Designing a minibinder against a JAB domain-containing protein from Bacteroidota

This site poses a problem of mixed chemistry. Its helices set greasy and aromatic side chains among charged ones, while a neighboring loop offers nonpolar surface and backbone polar groups. A binder has to cover the nonpolar parts without leaving buried polar groups unpaired. The structures and effects on binding described here are computed, so they are presumably reasonable guesses rather than measurements.

Target: MQLKLDQYDILIHPEPLAILEKFTQNKPKLPEAGGVILGKIIDGQINITKLSVPTPLDRCSRTNFERHKTSAQIILDYEFYNSNGQTVYLGEWHTHPEPFPTPSGTDLKMIDSQFRNNDLRTDFLLLVIKGTSGMYLRMVNNKGFRELRLTL

Starting 94-residue binder: DLREEFLRRVDNAEDYEDDEFGRRFRERFGEVKEEVAKELLRRFIERYREEDDEDARELILFSLYLNFSYLLVFLALRDEESDRLLREAREVFR

A model of the two together, with the target as the first chain:
Amino acid sequence: MQLKLDQYDILIHPEPLAILEKFTQNKPKLPEAGGVILGKIIDGQINITKLSVPTPLDRCSRTNFERHKTSAQIILDYEFYNSNGQTVYLGEWHTHPEPFPTPSGTDLKMIDSQFRNNDLRTDFLLLVIKGTSGMYLRMVNNKGFRELRLTL
Amino acid sequence: DLREEFLRRVDNAEDYEDDEFGRRFRERFGEVKEEVAKELLRRFIERYREEDDEDARELILFSLYLNFSYLLVFLALRDEESDRLLREAREVFR
């Protein structure tokens, strides 16, 4: 899936798209799912190549997802070293049960905190929220933020 | 078949013991991440045993399979707990 957001071209690879669909909250009791976004920057294009998936150490409910910090860091470090530094942390993803998701205040505070408080290998972070019929994408950088809403 | 692929990786877990990448990765990230990796596998096994719904069980297996490369880096150390967890996974997910 090819997207444009601000000055960036974003390509979401097939495996990440399949993960977003696999964990979509399309049944009444399904909990919120989420994880980290990983990928590569090639010739200015952002390639989303991998999403982590929920683990039993994560905390989740119908309306909240909190990833386990250490297990997420294992995934980030593994992918970084296994790619000789090419696959990096790009942001966070999670699901919402509504068709067309809008980030909560908590979601916005979380991604802003990750952007300010981490030693990033990019000048941005992404927030991806998958609803049942659409997707919300946000980029945070030093100039503020940009967002995109998609019908799927 | 995802189950067959998972079980094949469990059966080949000892192949990672001499892997140069895995050795350097373990040396860099230390004992804390090793214990987390073991706890993750233990909890995947527990959740799979407790789950009666076949679709939910398949999602647990899918999630474990996608995380298994990260776990194998630490589980291939031939310690008693890692060996027990790998044997238990082989039995539970068969």

The binder meets the target with its second and third helices. Every trial mutates the best design so far, initially this one, and is compared with it.

1. Q: Binder K33 forms a salt bridge with target D77, E39 touches target L57, and S63 grazes target F23, V53 and P54. With K to D at position 33, E to Q at position 39 and S to K at position 63, would one anticipate a drop in predicted binding? A: Yes, predicted binding is much weaker, and no reliable pose emerges. D33 may repel D77, but the three mutations cannot be judged separately.

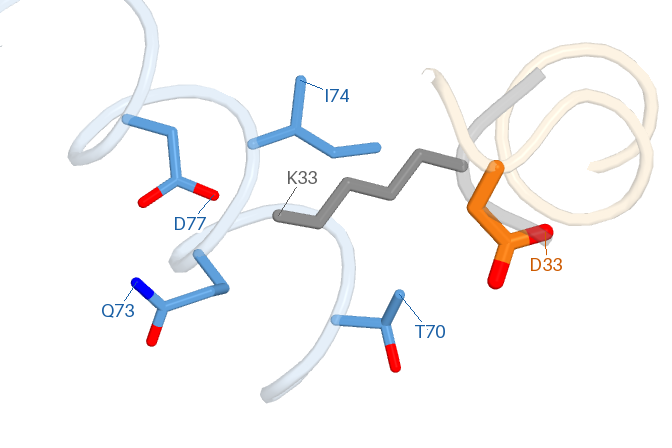
K to D at position 33 is shown near target T70, Q73, I74 and D77, with the old side chain gray, the new one orange and target residues blue. Throughout, dashed lines are the polar contacts of just the one model drawn; some don't hold up in repeat predictions, and the text doesn't count them.

2. Q: Binder R43 lies against P56 and L57 in the target's loop. Would R to I at position 43 make predicted binding better or worse? A: Worse. I43 keeps L57 but loses P56, and contacts shift elsewhere. A short, branched side chain may be a poor substitute for the long, charged arginine.

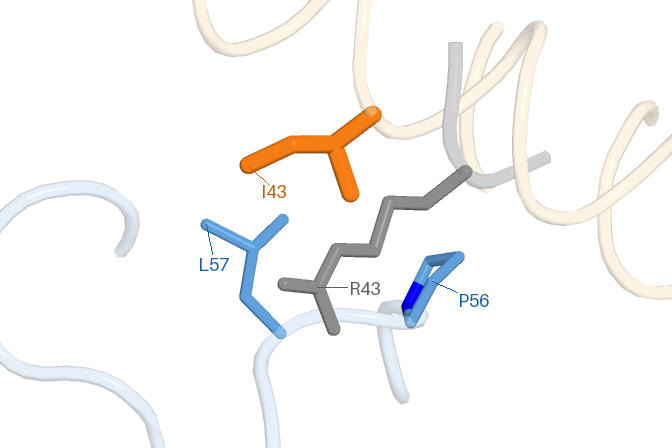
R to I at position 43 is shown with target P56 and L57.

3. Q: Binder S63 only skims target F23, V53 and P54. Does S to Y at position 63 give a stronger or a weaker predicted binder? A: A much weaker one. Y63 settles against F23 and P54, but binder E39, F44 and L59 each lose a contact. The ring probably crowds the space and displaces its neighbors.

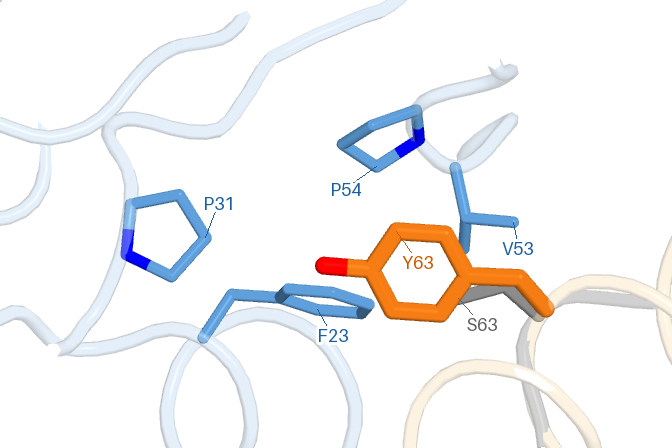
S to Y at position 63 is shown with target F23, P31, V53 and P54.

4. Q: Binder R43 covers target P56 and L57. If the binder carried R to M at position 43, would predicted binding get stronger? A: No, it would weaken. M43 touches the same residues, so contacts do not explain the loss. Since isoleucine also falls short, arginine's charged tip may matter.

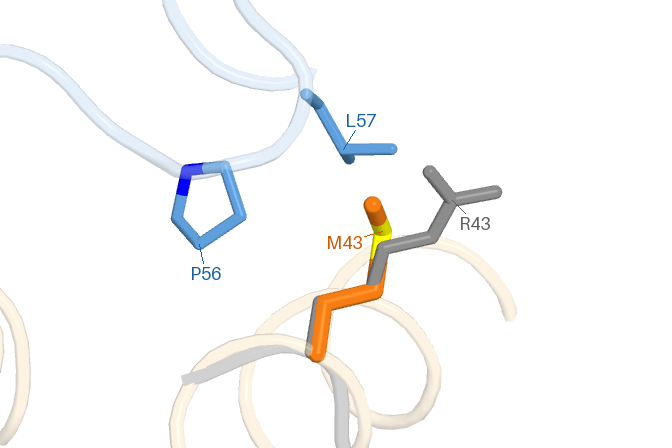
R to M at position 43 is shown beside target P56 and L57.

5. Q: Binder F25 touches target D77, Y78 and Y81, R28 hydrogen-bonds to Y81, and L40 rests on target T55 and L57. Would one anticipate a drop in predicted binding from F to K at position 25, R to K at position 28 and L to N at position 40? A: No, better binding is predicted, and all three mutations are carried forward. K25 retains only Y81, which K28 just brushes. N40 lies against P56 and L57 and hydrogen-bonds to target S71 and the L57 backbone. Those bonds could explain the gain, though this trial isolates no mutation.

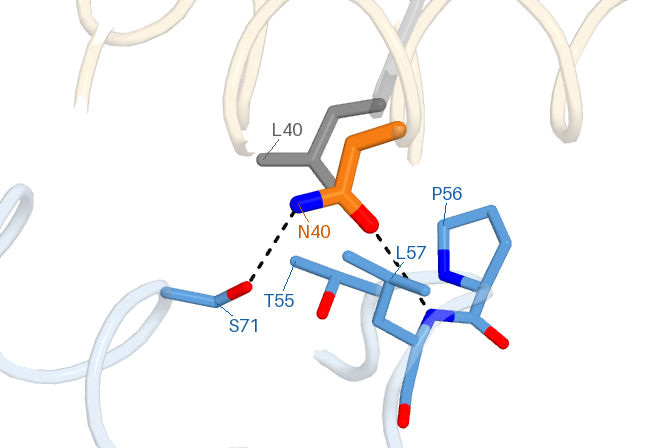
L to N at position 40 is shown with target T55, P56, L57 and S71.

6. Q: Binder F21 now only grazes target Y81 and N82. Would F to I at position 21 make predicted binding better or worse? A: Neither; it is about the same, and F21 stays. I21 has no lasting target contact, suggesting that the ring contributes little in this design.

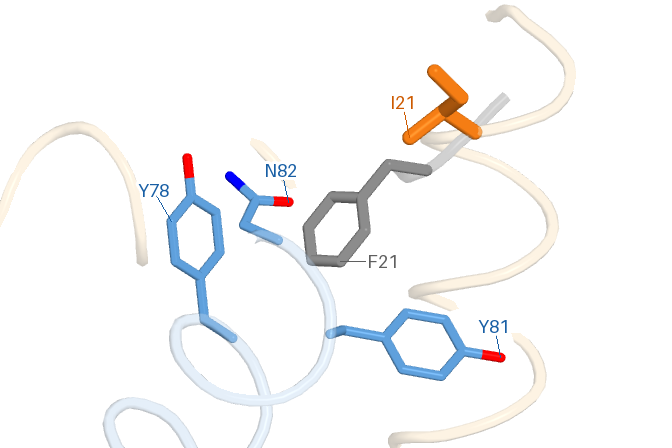
F to I at position 21 is shown with target Y78, Y81 and N82.

7. Q: Binder R43 still spans target P56 and L57. Does R to V at position 43 give a stronger or a weaker predicted binder? A: A weaker one. V43 reaches only P56, and binder N40 loses its backbone hydrogen bond, although new contacts form elsewhere. Isoleucine, methionine and valine all lack arginine's charge and full reach, which may be their shared shortcoming.

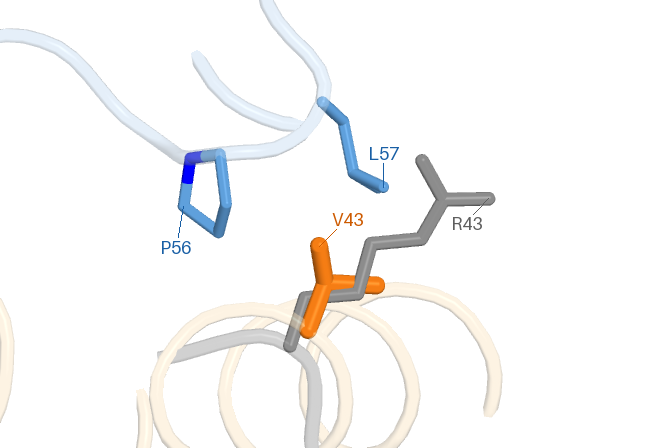
R to V at position 43 is shown next to target P56 and L57.

8. Q: Binder F44 touches target P56, and F62 meets target I19, K22 and F23. Binder Y70 lies along target I75, Y78 and E79, hydrogen-bonding to E79. With F to L at position 44, F to K at position 62 and Y to R at position 70, would predicted binding get stronger? A: No, it would weaken sharply. L44 keeps P56, but K62 retains only K22 and R70 only Y78. Replacing rings with charges probably uncovers nonpolar target surface, though the blame cannot be divided.

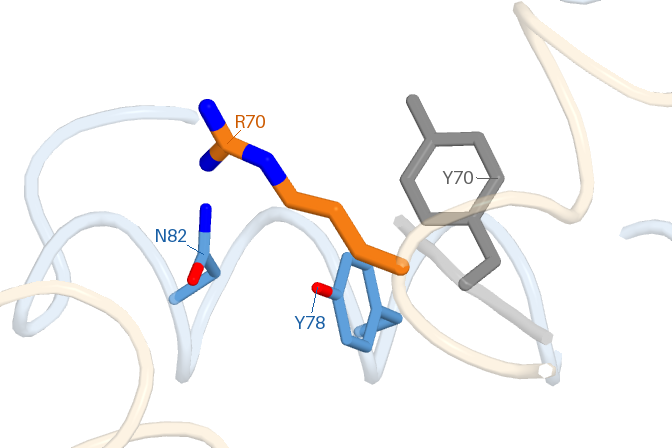
Y to R at position 70 is shown with target Y78 and N82, the old binder laid onto the new pose.

9. Q: Binder F21 brushes target Y81 and N82, A37 skims target I74, and F44 rests on target P56. Would one anticipate a drop in predicted binding from F to S at position 21, A to E at position 37 and F to K at position 44? A: Yes, predicted binding is far weaker, with no dependable pose from which to read contacts. New charges beside nonpolar I74 and P56 are plausible causes, but neither is tested alone.

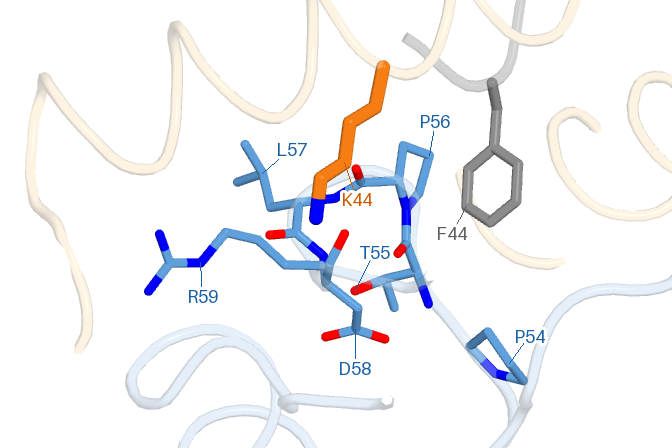
F to K at position 44 is shown with target residues P54 through R59, the variant laid onto the earlier design's pose.

10. Q: Binder F21 lightly touches target Y81 and N82, R47 hydrogen-bonds to the target's P56 backbone, and S63 grazes target F23, V53 and P54. Would F to L at position 21, R to Q at position 47 and S to D at position 63 make predicted binding better or worse? A: Much worse. L21 just brushes N82, Q47 touches P56 without the hydrogen bond, and D63 presses on F23. The lost bond and a carboxylate against a greasy ring may both contribute.

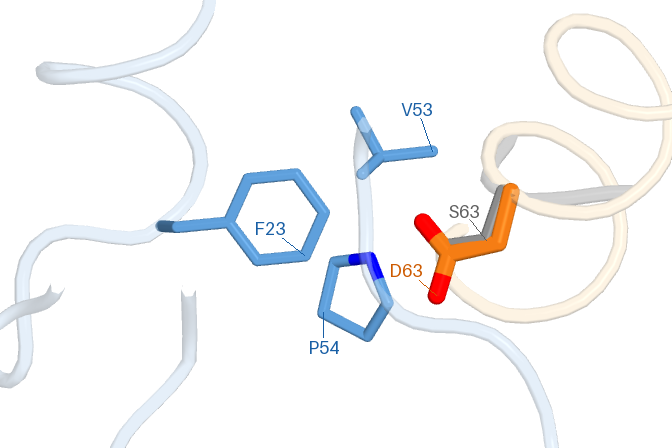
S to D at position 63 is shown with target F23, V53 and P54.

11. Q: Binder K25 touches target Y81. Does K to F at position 25, restoring the starting residue, give a stronger or a weaker predicted binder? A: A stronger one, and the mutation is kept. F25 lies against target D77 and Y78, where a ring probably covers the helix better than flexible lysine. This implies that the gain in trial 5 comes from K28, N40 or both.

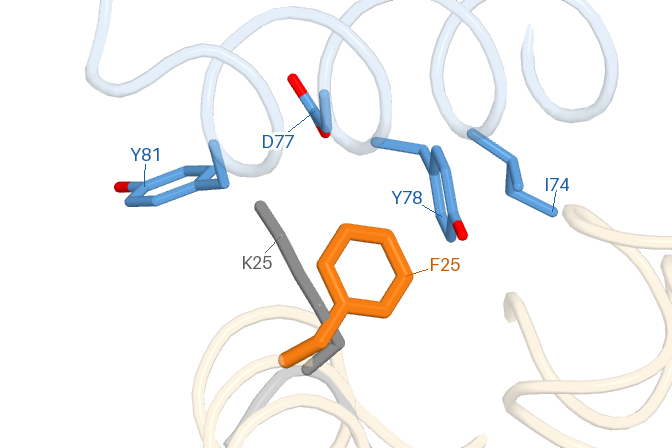
K to F at position 25 is shown with target I74, D77, Y78 and Y81.

12. Q: Binder K33 touches target T70 and I74 and forms a salt bridge with D77. If the binder carried K to Y at position 33, would predicted binding get stronger? A: Yes, and this becomes the best design so far. Y33 spreads across T70, Q73, I74 and D77 and hydrogen-bonds to D77, although binder F74 loses target I74. Tyrosine seems to offer broader coverage while still giving the carboxylate a partner.

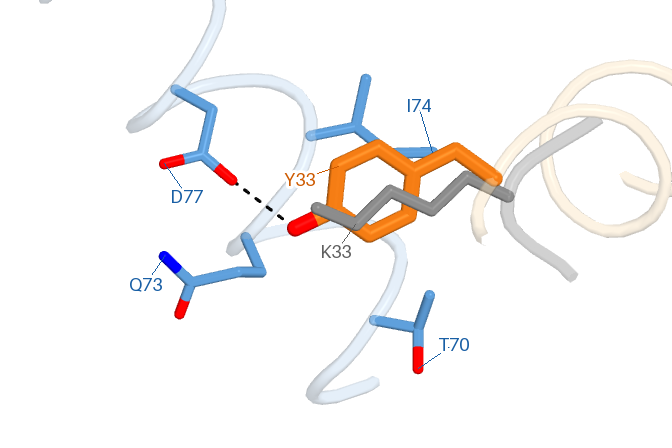
K to Y at position 33 is shown with target T70, Q73, I74 and D77.

13. Q: Binder F25 rests on target D77 and Y78. Would one anticipate a drop in predicted binding from F to H at position 25? A: Yes, binding is expected to weaken. H25 makes no lasting target contact, and nearby contacts rearrange. As lysine also trails phenylalanine, the position appears to favor a large, nonpolar ring.

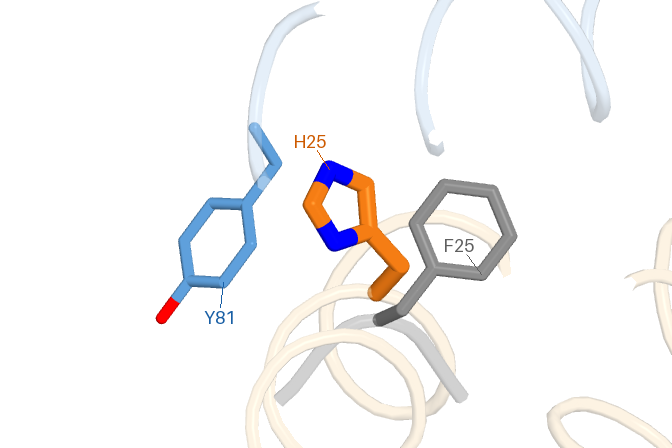
F to H at position 25 is shown with target Y81, the old binder laid onto the new pose.

14. Q: Binder F25 and F29 together cover target D77, Y78 and Y81, while N40 hydrogen-bonds to target S71 and the L57 backbone. Would F to N at position 25, F to V at position 29 and N to I at position 40 make predicted binding better or worse? A: Far worse. N25 only grazes D77, V29 loses steady contact, and I40 touches T55 and L57 without hydrogen bonds. Lost ring coverage and lost polar pairing may each play a part.

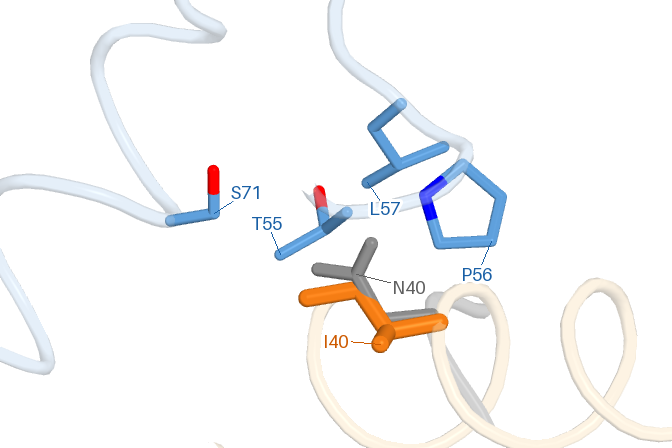
N to I at position 40 is shown with target T55, P56, L57 and S71.

15. Q: Binder N40 sits against target P56 and L57, bonding to S71 and the L57 backbone. Does N to F at position 40 give a stronger or a weaker predicted binder? A: A much weaker one. F40 touches T55, L57 and S71, but cannot replace the hydrogen bonds. This lone mutation suggests that a compact polar side chain suits the spot, consistent with the leucine and isoleucine variants.

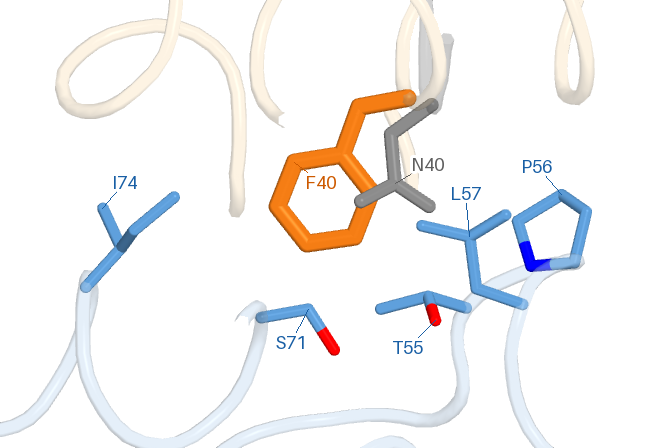
N to F at position 40 is shown with target T55, P56, L57, S71 and I74.

16. Q: Binder L66 touches target V53. If the binder carried L to V at position 66, would predicted binding get stronger? A: No, it would stay about the same, and L66 remains. V66 still reaches V53, so the smaller nonpolar group apparently suffices. Binder N40 loses its bond to the L57 backbone, suggesting that this bond alone is not decisive.

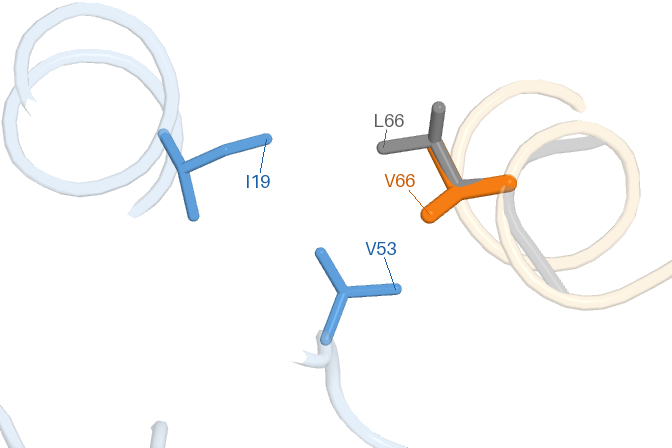
L to V at position 66 is shown with target I19 and V53.

The overall best design comes from trial 12 and carries R to K at position 28, K to Y at position 33 and L to N at position 40. It is predicted to bind far better than the start, with a confidently modelled interface.

Final binder: DLREEFLRRVDNAEDYEDDEFGRRFREKFGEVYEEVAKENLRRFIERYREEDDEDARELILFSLYLNFSYLLVFLALRDEESDRLLREAREVFR

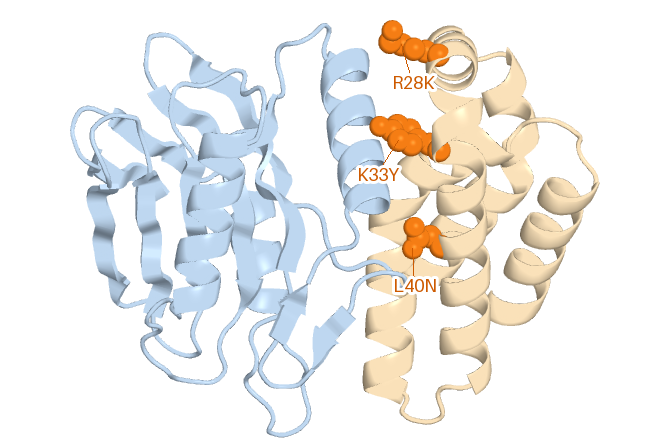
The whole final complex shows the target in pale blue, the binder in pale orange and side chains that differ from the start as orange spheres.

Along the target helix from T70 to Y81, the predictions favor aromatic side chains: binder F25 against D77 and Y78, and Y33, whose hydroxyl can pair with D77. At the target's P56 and L57 loop, they favor a compact amide at binder position 40, also reaching target S71, and arginine at 43. Binder F29, F44, R47, F62 and Y70 also carry the modelled interface, but are changed only in groups, so their individual worth is uncertain. Positions 21 and 66 each tolerate a smaller nonpolar residue.

The predictions argue against lysine or histidine at binder position 25, nonpolar replacements at 40 and 43, and a bulky ring in place of serine at 63. More tentatively, they disfavor new charges against the target's nonpolar patches or an acid facing D77.